A helical minibinder against RNA polymerase subunit Rpo7

The starting design is a 76-residue minibinder with three helices, set against Rpo7, a DNA-directed RNA polymerase subunit from the TACK group of archaea.

Target sequence: MYRIYKFKDVVRIPPERFGEDLKKVALDILREDYEGTVDRELGIVLTVTDVKIEEEGYILPGDGATYHEVEFSLIAFVPLRHEVVEGIVDNVNPKAGVEVNIGPINAFAHRSQLGDDRFIYDPATGSMVGERTKIRIKKGDKVRGKIVQVSYANEVRIGITMRQPYLGKIEDGGNGS

Starting binder: MRRRRRRRRRRIRKKLVEFLEFLLDRLEKGEGFAAMAAEFKSLISTIAGFSAVTRFDPNDKDGLIAAFRLLLARFA

Folding the sequences together gives this model.
Amino acid sequence: MYRIYKFKDVVRIPPERFGEDLKKVALDILREDYEGTVDRELGIVLTVTDVKIEEEGYILPGDGATYHEVEFSLIAFVPLRHEVVEGIVDNVNPKAGVEVNIGPINAFAHRSQLGDDRFIYDPATGSMVGERTKIRIKKGDKVRGKIVQVSYANEVRIGITMRQPYLGKIEDGGNGS
Amino acid sequence: MRRRRRRRRRRIRKKLVEFLEFLLDRLEKGEGFAAMAAEFKSLISTIAGFSAVTRFDPNDKDGLIAAFRLLLARFA
Repeated sequence: MYRIYKFKDVVRIPPERFGEDLKKVALDILREDYEGTVDRELGIVLTVTDVKIEEEGYILPGDGATYHEVEFSLIAFVPLRHEVVEGIVDNVNPKAGVEVNIGPINAFAHRSQLGDDRFIYDPATGSMVGERTKIRIKKGDKVRGKIVQVSYANEVRIGITMRQPYLGKIEDGGNGS
Repeated sequence: MRRRRRRRRRRIRKKLVEFLEFLLDRLEKGEGFAAMAAEFKSLISTIAGFSAVTRFDPNDKDGLIAAFRLLLARFA
């Protein structure tokens, strides 16, 4: 899911940027500081918006910069266990499973989690193929999965399953689906 | 730490842009319009809620395309 957090902080405006628009400078600094942050409590920080800056700054001894109080919003992606997500198959790994682009990050569906079937890799088409159902999953296919694991160890890792009712490959309204 | 975060930010932007480009292409082709609007309603509502620039009508194809283009411009 996507969330909005409201924050207050202090931004240091360097002297070389005094001639620029104050709000624009503050936004640039906050985006540089916060974008791409990964935190178990915040999730994955995508961007900063809605910056309000106190125009009267203050100085500290020995520093030519000005310090301004700011209020701003963080937009974050928060993957949640048991959340149903939809996405596009980005990569098919023959032995391991599929990577699914669910927005700002890929999630992984292990080969055993692709559906209620035994999936075998077909190298001619680059597809995972259900042995009984003949369902084909390949790059570009739209799928629905449920988040079963979220890890923040080194990088964010998201595990999904498609083995439950109403999950798996989504057929759009077209002939032959 | 700053280096890792900047690489992650770049990766996030790339993945999100790819995702939005795929959705925009599908919408322009008229494929799964209602399903795609519903599927990504949370993302669109979150980002559109911060844009002072536009209201969009999720039932209007051109309005939805315009909203996705604004979202792409933010992250491209």

The binder's first helix makes most of the contacts. Its arginine-rich beginning faces target E32, E35 and E155, and its middle lies along target N101 to N106. The second helix rests on target Y2, I4 and I75, and the third reaches target L46 and T47. All structures and binding effects here are computed, not measured.

Each variant is compared with the reference, the best design up to that point. Mutated residues always belong to the binder, and the partners they contact to the target.

The first variant combines K15L and L16F. K15 forms a salt bridge with target D90, hydrogen-bonds to N101 and N106 and touches P104, while L16 lies against G103 and P104. The pair is predicted to strengthen binding, and this variant becomes the reference. L15 gives up the salt bridge but packs along N101, P104, I105 and N106. F16 extends to Y2 and L46 and makes a backbone hydrogen bond with G103. Broader nonpolar coverage probably outweighs the lost charge pair, though the credit cannot be divided.

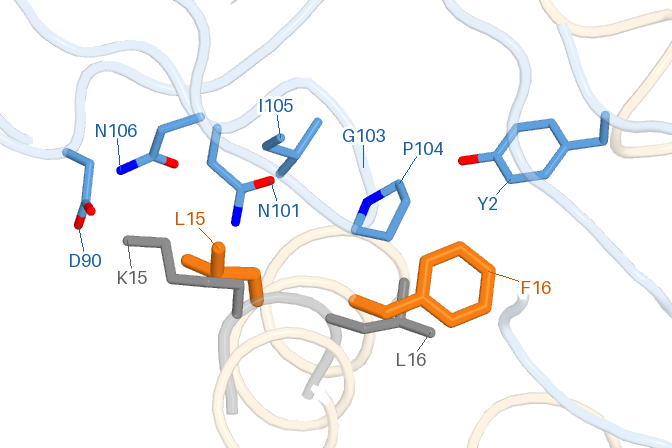
K15L and L16F beside target Y2, D90, N101 and G103 to N106, with old side chains gray, new ones orange and target residues blue. Only one of the repeated predictions is pictured each time, with dashes for its possible hydrogen bonds; some don't hold up in repeat predictions, and the text doesn't count them.

L15D and L43V alter the leucine on the target's P104 loop and another that touches target Y2. Compared with the reference, they produce far looser predicted binding. The variant has no reliable pose from which to read contacts. Aspartate is a plausible cause, since it would put a negative charge against a largely nonpolar patch near target D90.

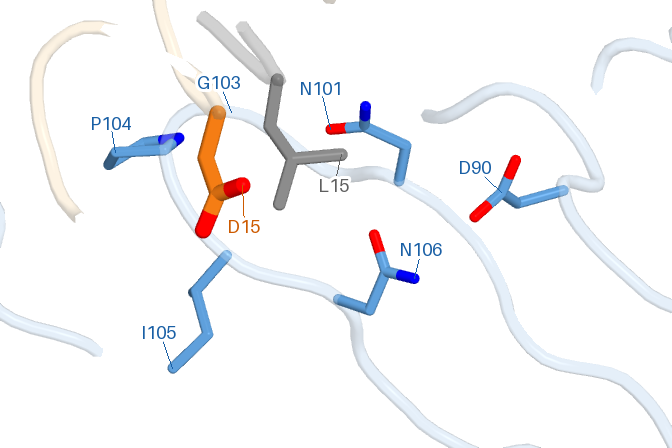
L15D among target D90, N101 and G103 to N106.

R8I replaces an arginine that contacts target G36 and V38 and pairs with E155, while F22R replaces a ring lying on I88 and K142. With both, modelled binding comes out weaker than for the reference. The pose shifts, I8 only grazes G36, and R22 retains just I88. The lost salt bridge may matter, as may a positive charge placed near target K142.

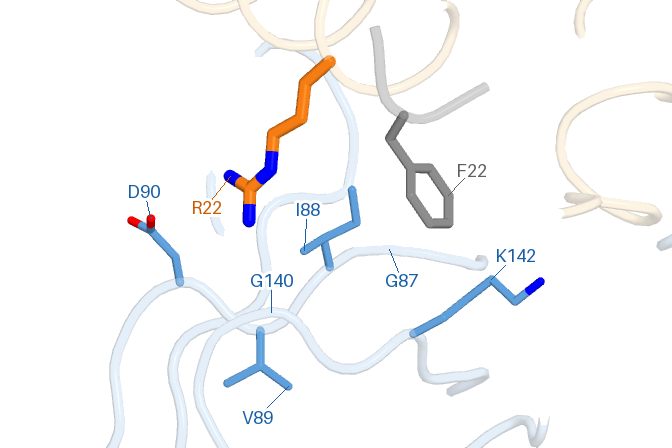
F22R near target G87, I88, D90 and K142.

L15Q revisits the leucine packed along target N101 and P104 to N106, together with E18H at a glutamate close to the like-charged D90. The predicted interaction loses strength against the reference. Q15 touches P104 and hydrogen-bonds to N106, but the other loop contacts disappear, and H18 scarcely reaches N101. As with lysine and aspartate, a polar group at position 15 seems a poorer fit than leucine.

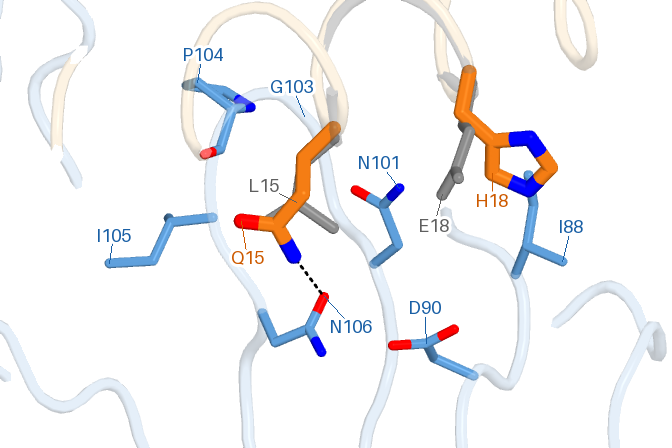
L15Q and E18H near target I88, D90, N101, P104 and N106.

F16I changes the ring spanning target Y2, L46, G103 and P104, and R26N changes an arginine that pairs with E86 and touches K142. Grafting them onto the reference greatly loosens its predicted grip. I16 stays on the loop but misses Y2 and L46, as the original leucine does, and N26 loses the salt bridge. Both side chains appear too short for their former partners.

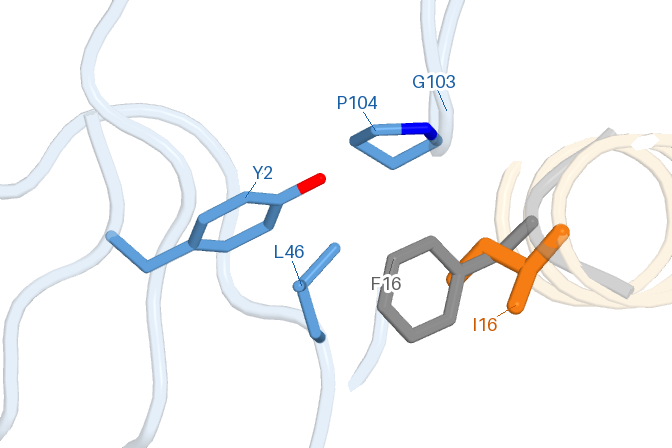
F16I beside target Y2, L46, G103 and P104.

R6V, F19I and R26M come together. R6 pairs with target E32, F19 covers N101 to G103, and R26 pairs with E86. Their computed effect is to weaken binding. The binder adopts a different pose, with V6 on T37, I19 on G103 and P104, and M26 on E86 and G87. Removing charge pairs at both ends of the helix may unsettle it, but no single cause is isolated.

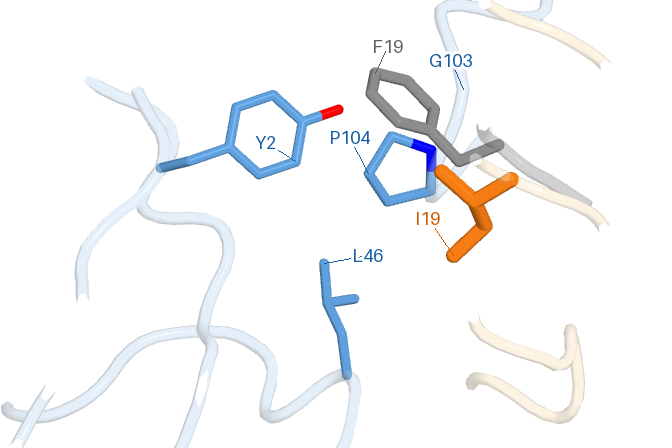
F19I with target Y2, L46, G103 and P104, the old binder laid onto the new pose.

R5H and R9H concern the target's acidic stretch, where R5 hydrogen-bonds to the backbone of E32 and E35, and R9 pairs with E32 and touches E35. Relative to the reference, they give looser predicted binding. H5 touches only T37, H9 hydrogen-bonds to E35, and the pose shifts, with binder R6 also losing E32. Shorter, mostly neutral histidines probably complement this surface less well.

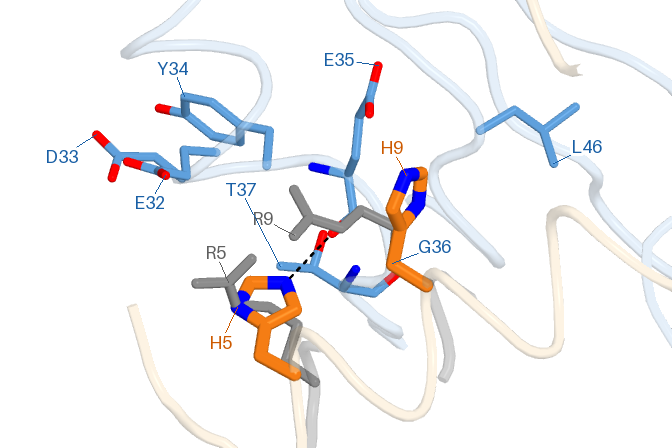
R5H and R9H along target E32 to T37.

R8M changes the arginine paired with target E155, and F16Y adds a hydroxyl to the ring lying on Y2, L46, G103 and P104. Predicted binding comes out far weaker than for the reference. No dependable pose emerges. The hydroxyl may be hard to bury at this nonpolar site, but loss of R8 is an equally open explanation.

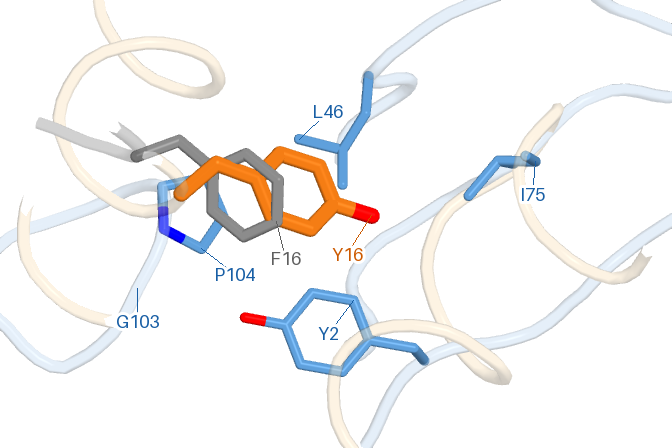
F16Y with target Y2, L46, I75, G103 and P104, the variant laid onto the earlier design's pose.

The next variant carries R2K, R5A and I12T. R2 has no lasting partner, R5 lies along target E32 to T37, and I12 touches I44 and P104. The modelled interaction roughly keeps the strength of the reference, which stays in place. K2 and A5 make no stable contact, T12 retains only P104, and binder R9 loses its salt bridge to E32. R5 thus looks dispensable despite its many contacts, so the earlier histidine result is unlikely to reflect its absence alone.

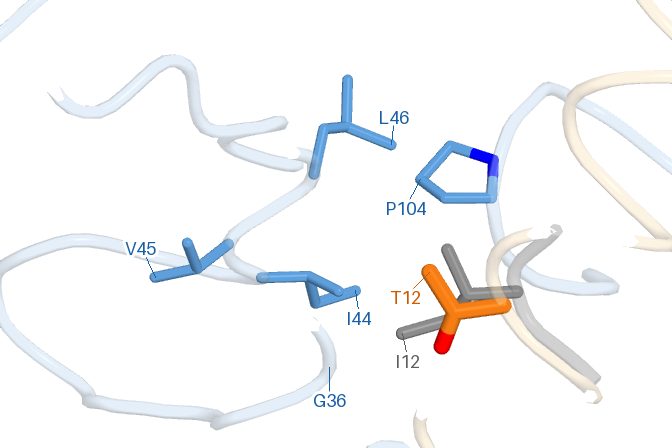
I12T near target G36, I44, L46 and P104.

F22W, A35R and F50S involve a ring on target I88 and K142, an alanine with no regular partner, and a ring on I75. Adding them to the reference improves its predicted grip, and all three are carried forward. W22 extends its packing to G87, R35 forms a salt bridge with E86, and S50 leaves the interface, while binder L43 picks up I75. The wider ring and new charge pair are both plausible contributors.

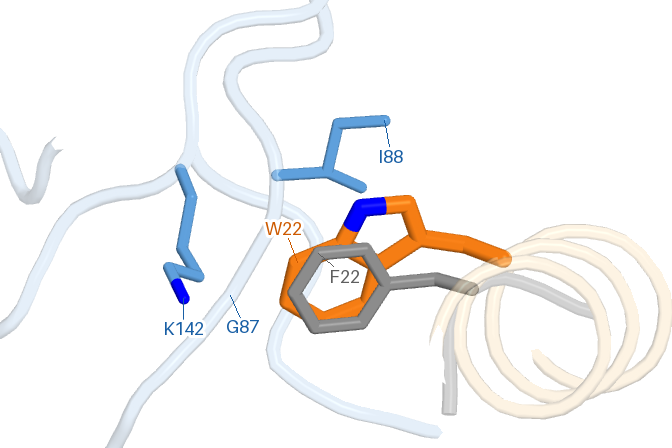
F22W against target G87, I88 and K142.

E18L and E31Q each remove a negative charge near a target aspartate, D90 and D172 respectively. Together they are predicted to weaken binding. L18 only brushes I88 and N101, and Q31 rests on D172 and G173. Relieving repulsion would ordinarily help, and these contacts do not explain the loss.

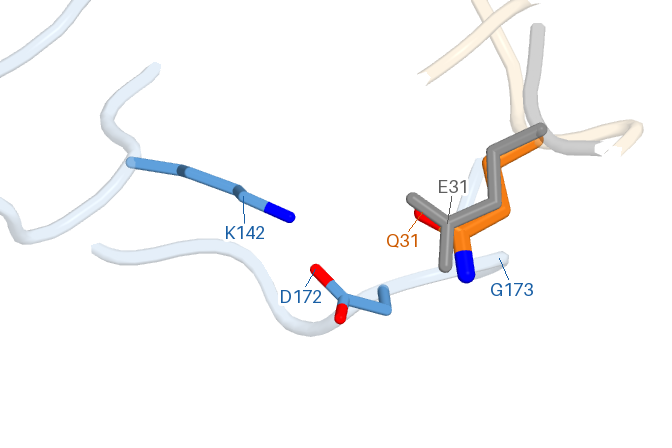
E31Q near target K142, D172 and G173.

F19H changes the ring on target N101 to G103, and L43V shortens the leucine on Y2 and I75. Compared with the reference, they produce tighter predicted binding, and this variant takes its place. H19 still packs on I102 and G103 and now hydrogen-bonds to the side chain and backbone of N101, while V43 keeps both partners. A ring that also offers polar atoms, unlike phenylalanine or isoleucine, probably suits this site, although F19H is not tested alone. The tolerance of valine also points to L15D as the main problem in their earlier pairing.

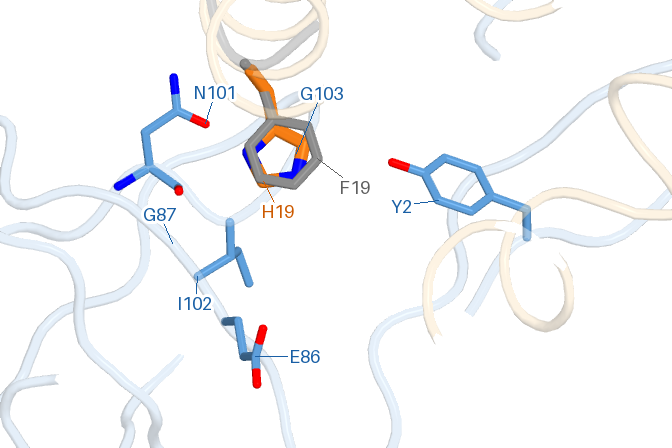
F19H beside target Y2, E86, G87 and N101 to G103.

R13F, E31Q and I47V follow. R13 has no persistent partner in the reference, E31 now pairs with target K142, and I47 packs on I75. With these mutations, computed binding comes out weaker. F13 finds E35, but Q31 exchanges the salt bridge for contact with D172, and V47 hardly reaches T49 and I75. The lost charge pair and thinner packing may both count.

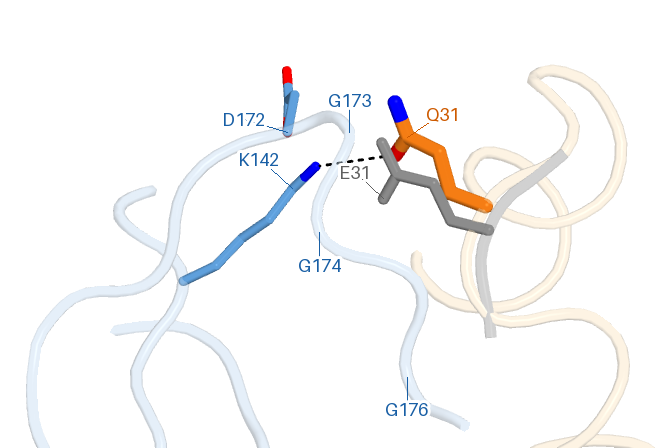
E31Q near target K142, D172, G173, G174 and G176.

Another variant joins E31Q, at the partner of target K142, with T46L, at a threonine on I4, and G63S, at a glycine with no stable target contact. Its predicted interaction loses strength against the reference. L46 spreads over target I4, T49, D50 and I75, Q31 only skims D172 and G173, and S63 stays out of contact. The extra packing apparently fails to offset the lost salt bridge, or is itself a poor fit.

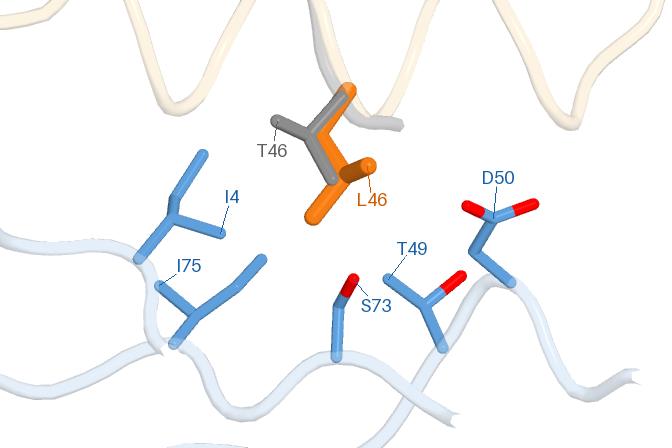
T46L among target I4, T49, D50, S73 and I75.

E31Q and T46L also appear as a pair, again changing the partners of target K142 and I4. Grafting them onto the reference greatly loosens its predicted grip. L46 touches target Y2, I4 and I75, Q31 grazes D172, and binder R35 loses a hydrogen bond to the backbone of V84. The only difference from the preceding variant is the absence of G63S, which thus seems to soften the loss, for reasons the contacts do not reveal.

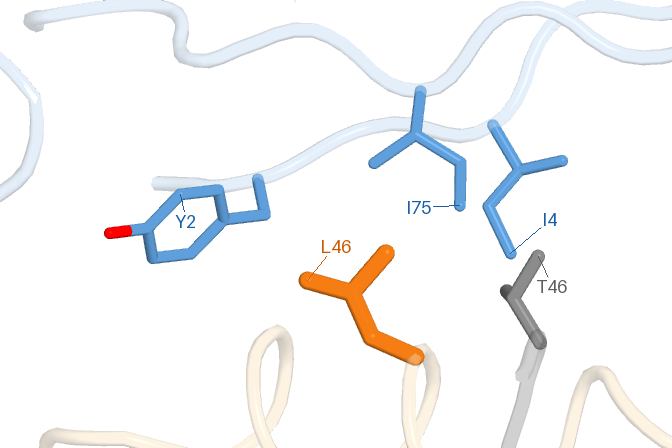
T46L with target Y2, I4 and I75, the old binder laid onto the new pose.

The best design overall carries K15L, L16F, F19H, F22W, A35R, L43V and F50S. Its interface is modelled with confidence, and its predicted binding is far stronger than that of the starting design.

Final binder: MRRRRRRRRRRIRKLFVEHLEWLLDRLEKGEGFARMAAEFKSVISTIAGSSAVTRFDPNDKDGLIAAFRLLLARFA

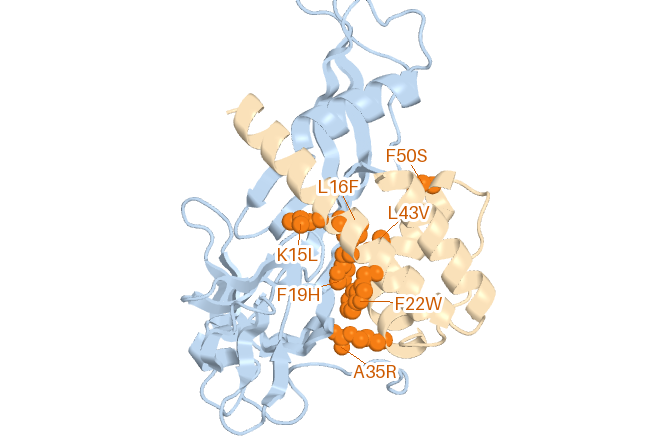
The whole final complex, with the target pale blue, the binder pale orange and side chains that differ from the start as orange spheres.

The predictions favor a binder that covers the target's N101 to N106 segment with leucine at position 15, phenylalanine at 16 reaching target Y2 and L46, and a hydrogen-bonding histidine at 19. They also favor tryptophan at 22 over target G87 and I88. Around this center, the preferred pattern has arginines at 6 and 9 for target E32, at 8 for E155 and at 26 and 35 for E86, with glutamate at 31 for K142. Modest side chains, binder V43, T46 and I47, suit target Y2, I4 and I75, while positions 5, 12 and 50 appear more forgiving.

The predictions disfavor polar residues at 15, isoleucine or tyrosine at 16, arginine at 22, leucine at 46, and removal of the flanking charges, including binder E18 despite its acidic neighbor. Because every variant changes several residues, these preferences are best supported in the combinations tried.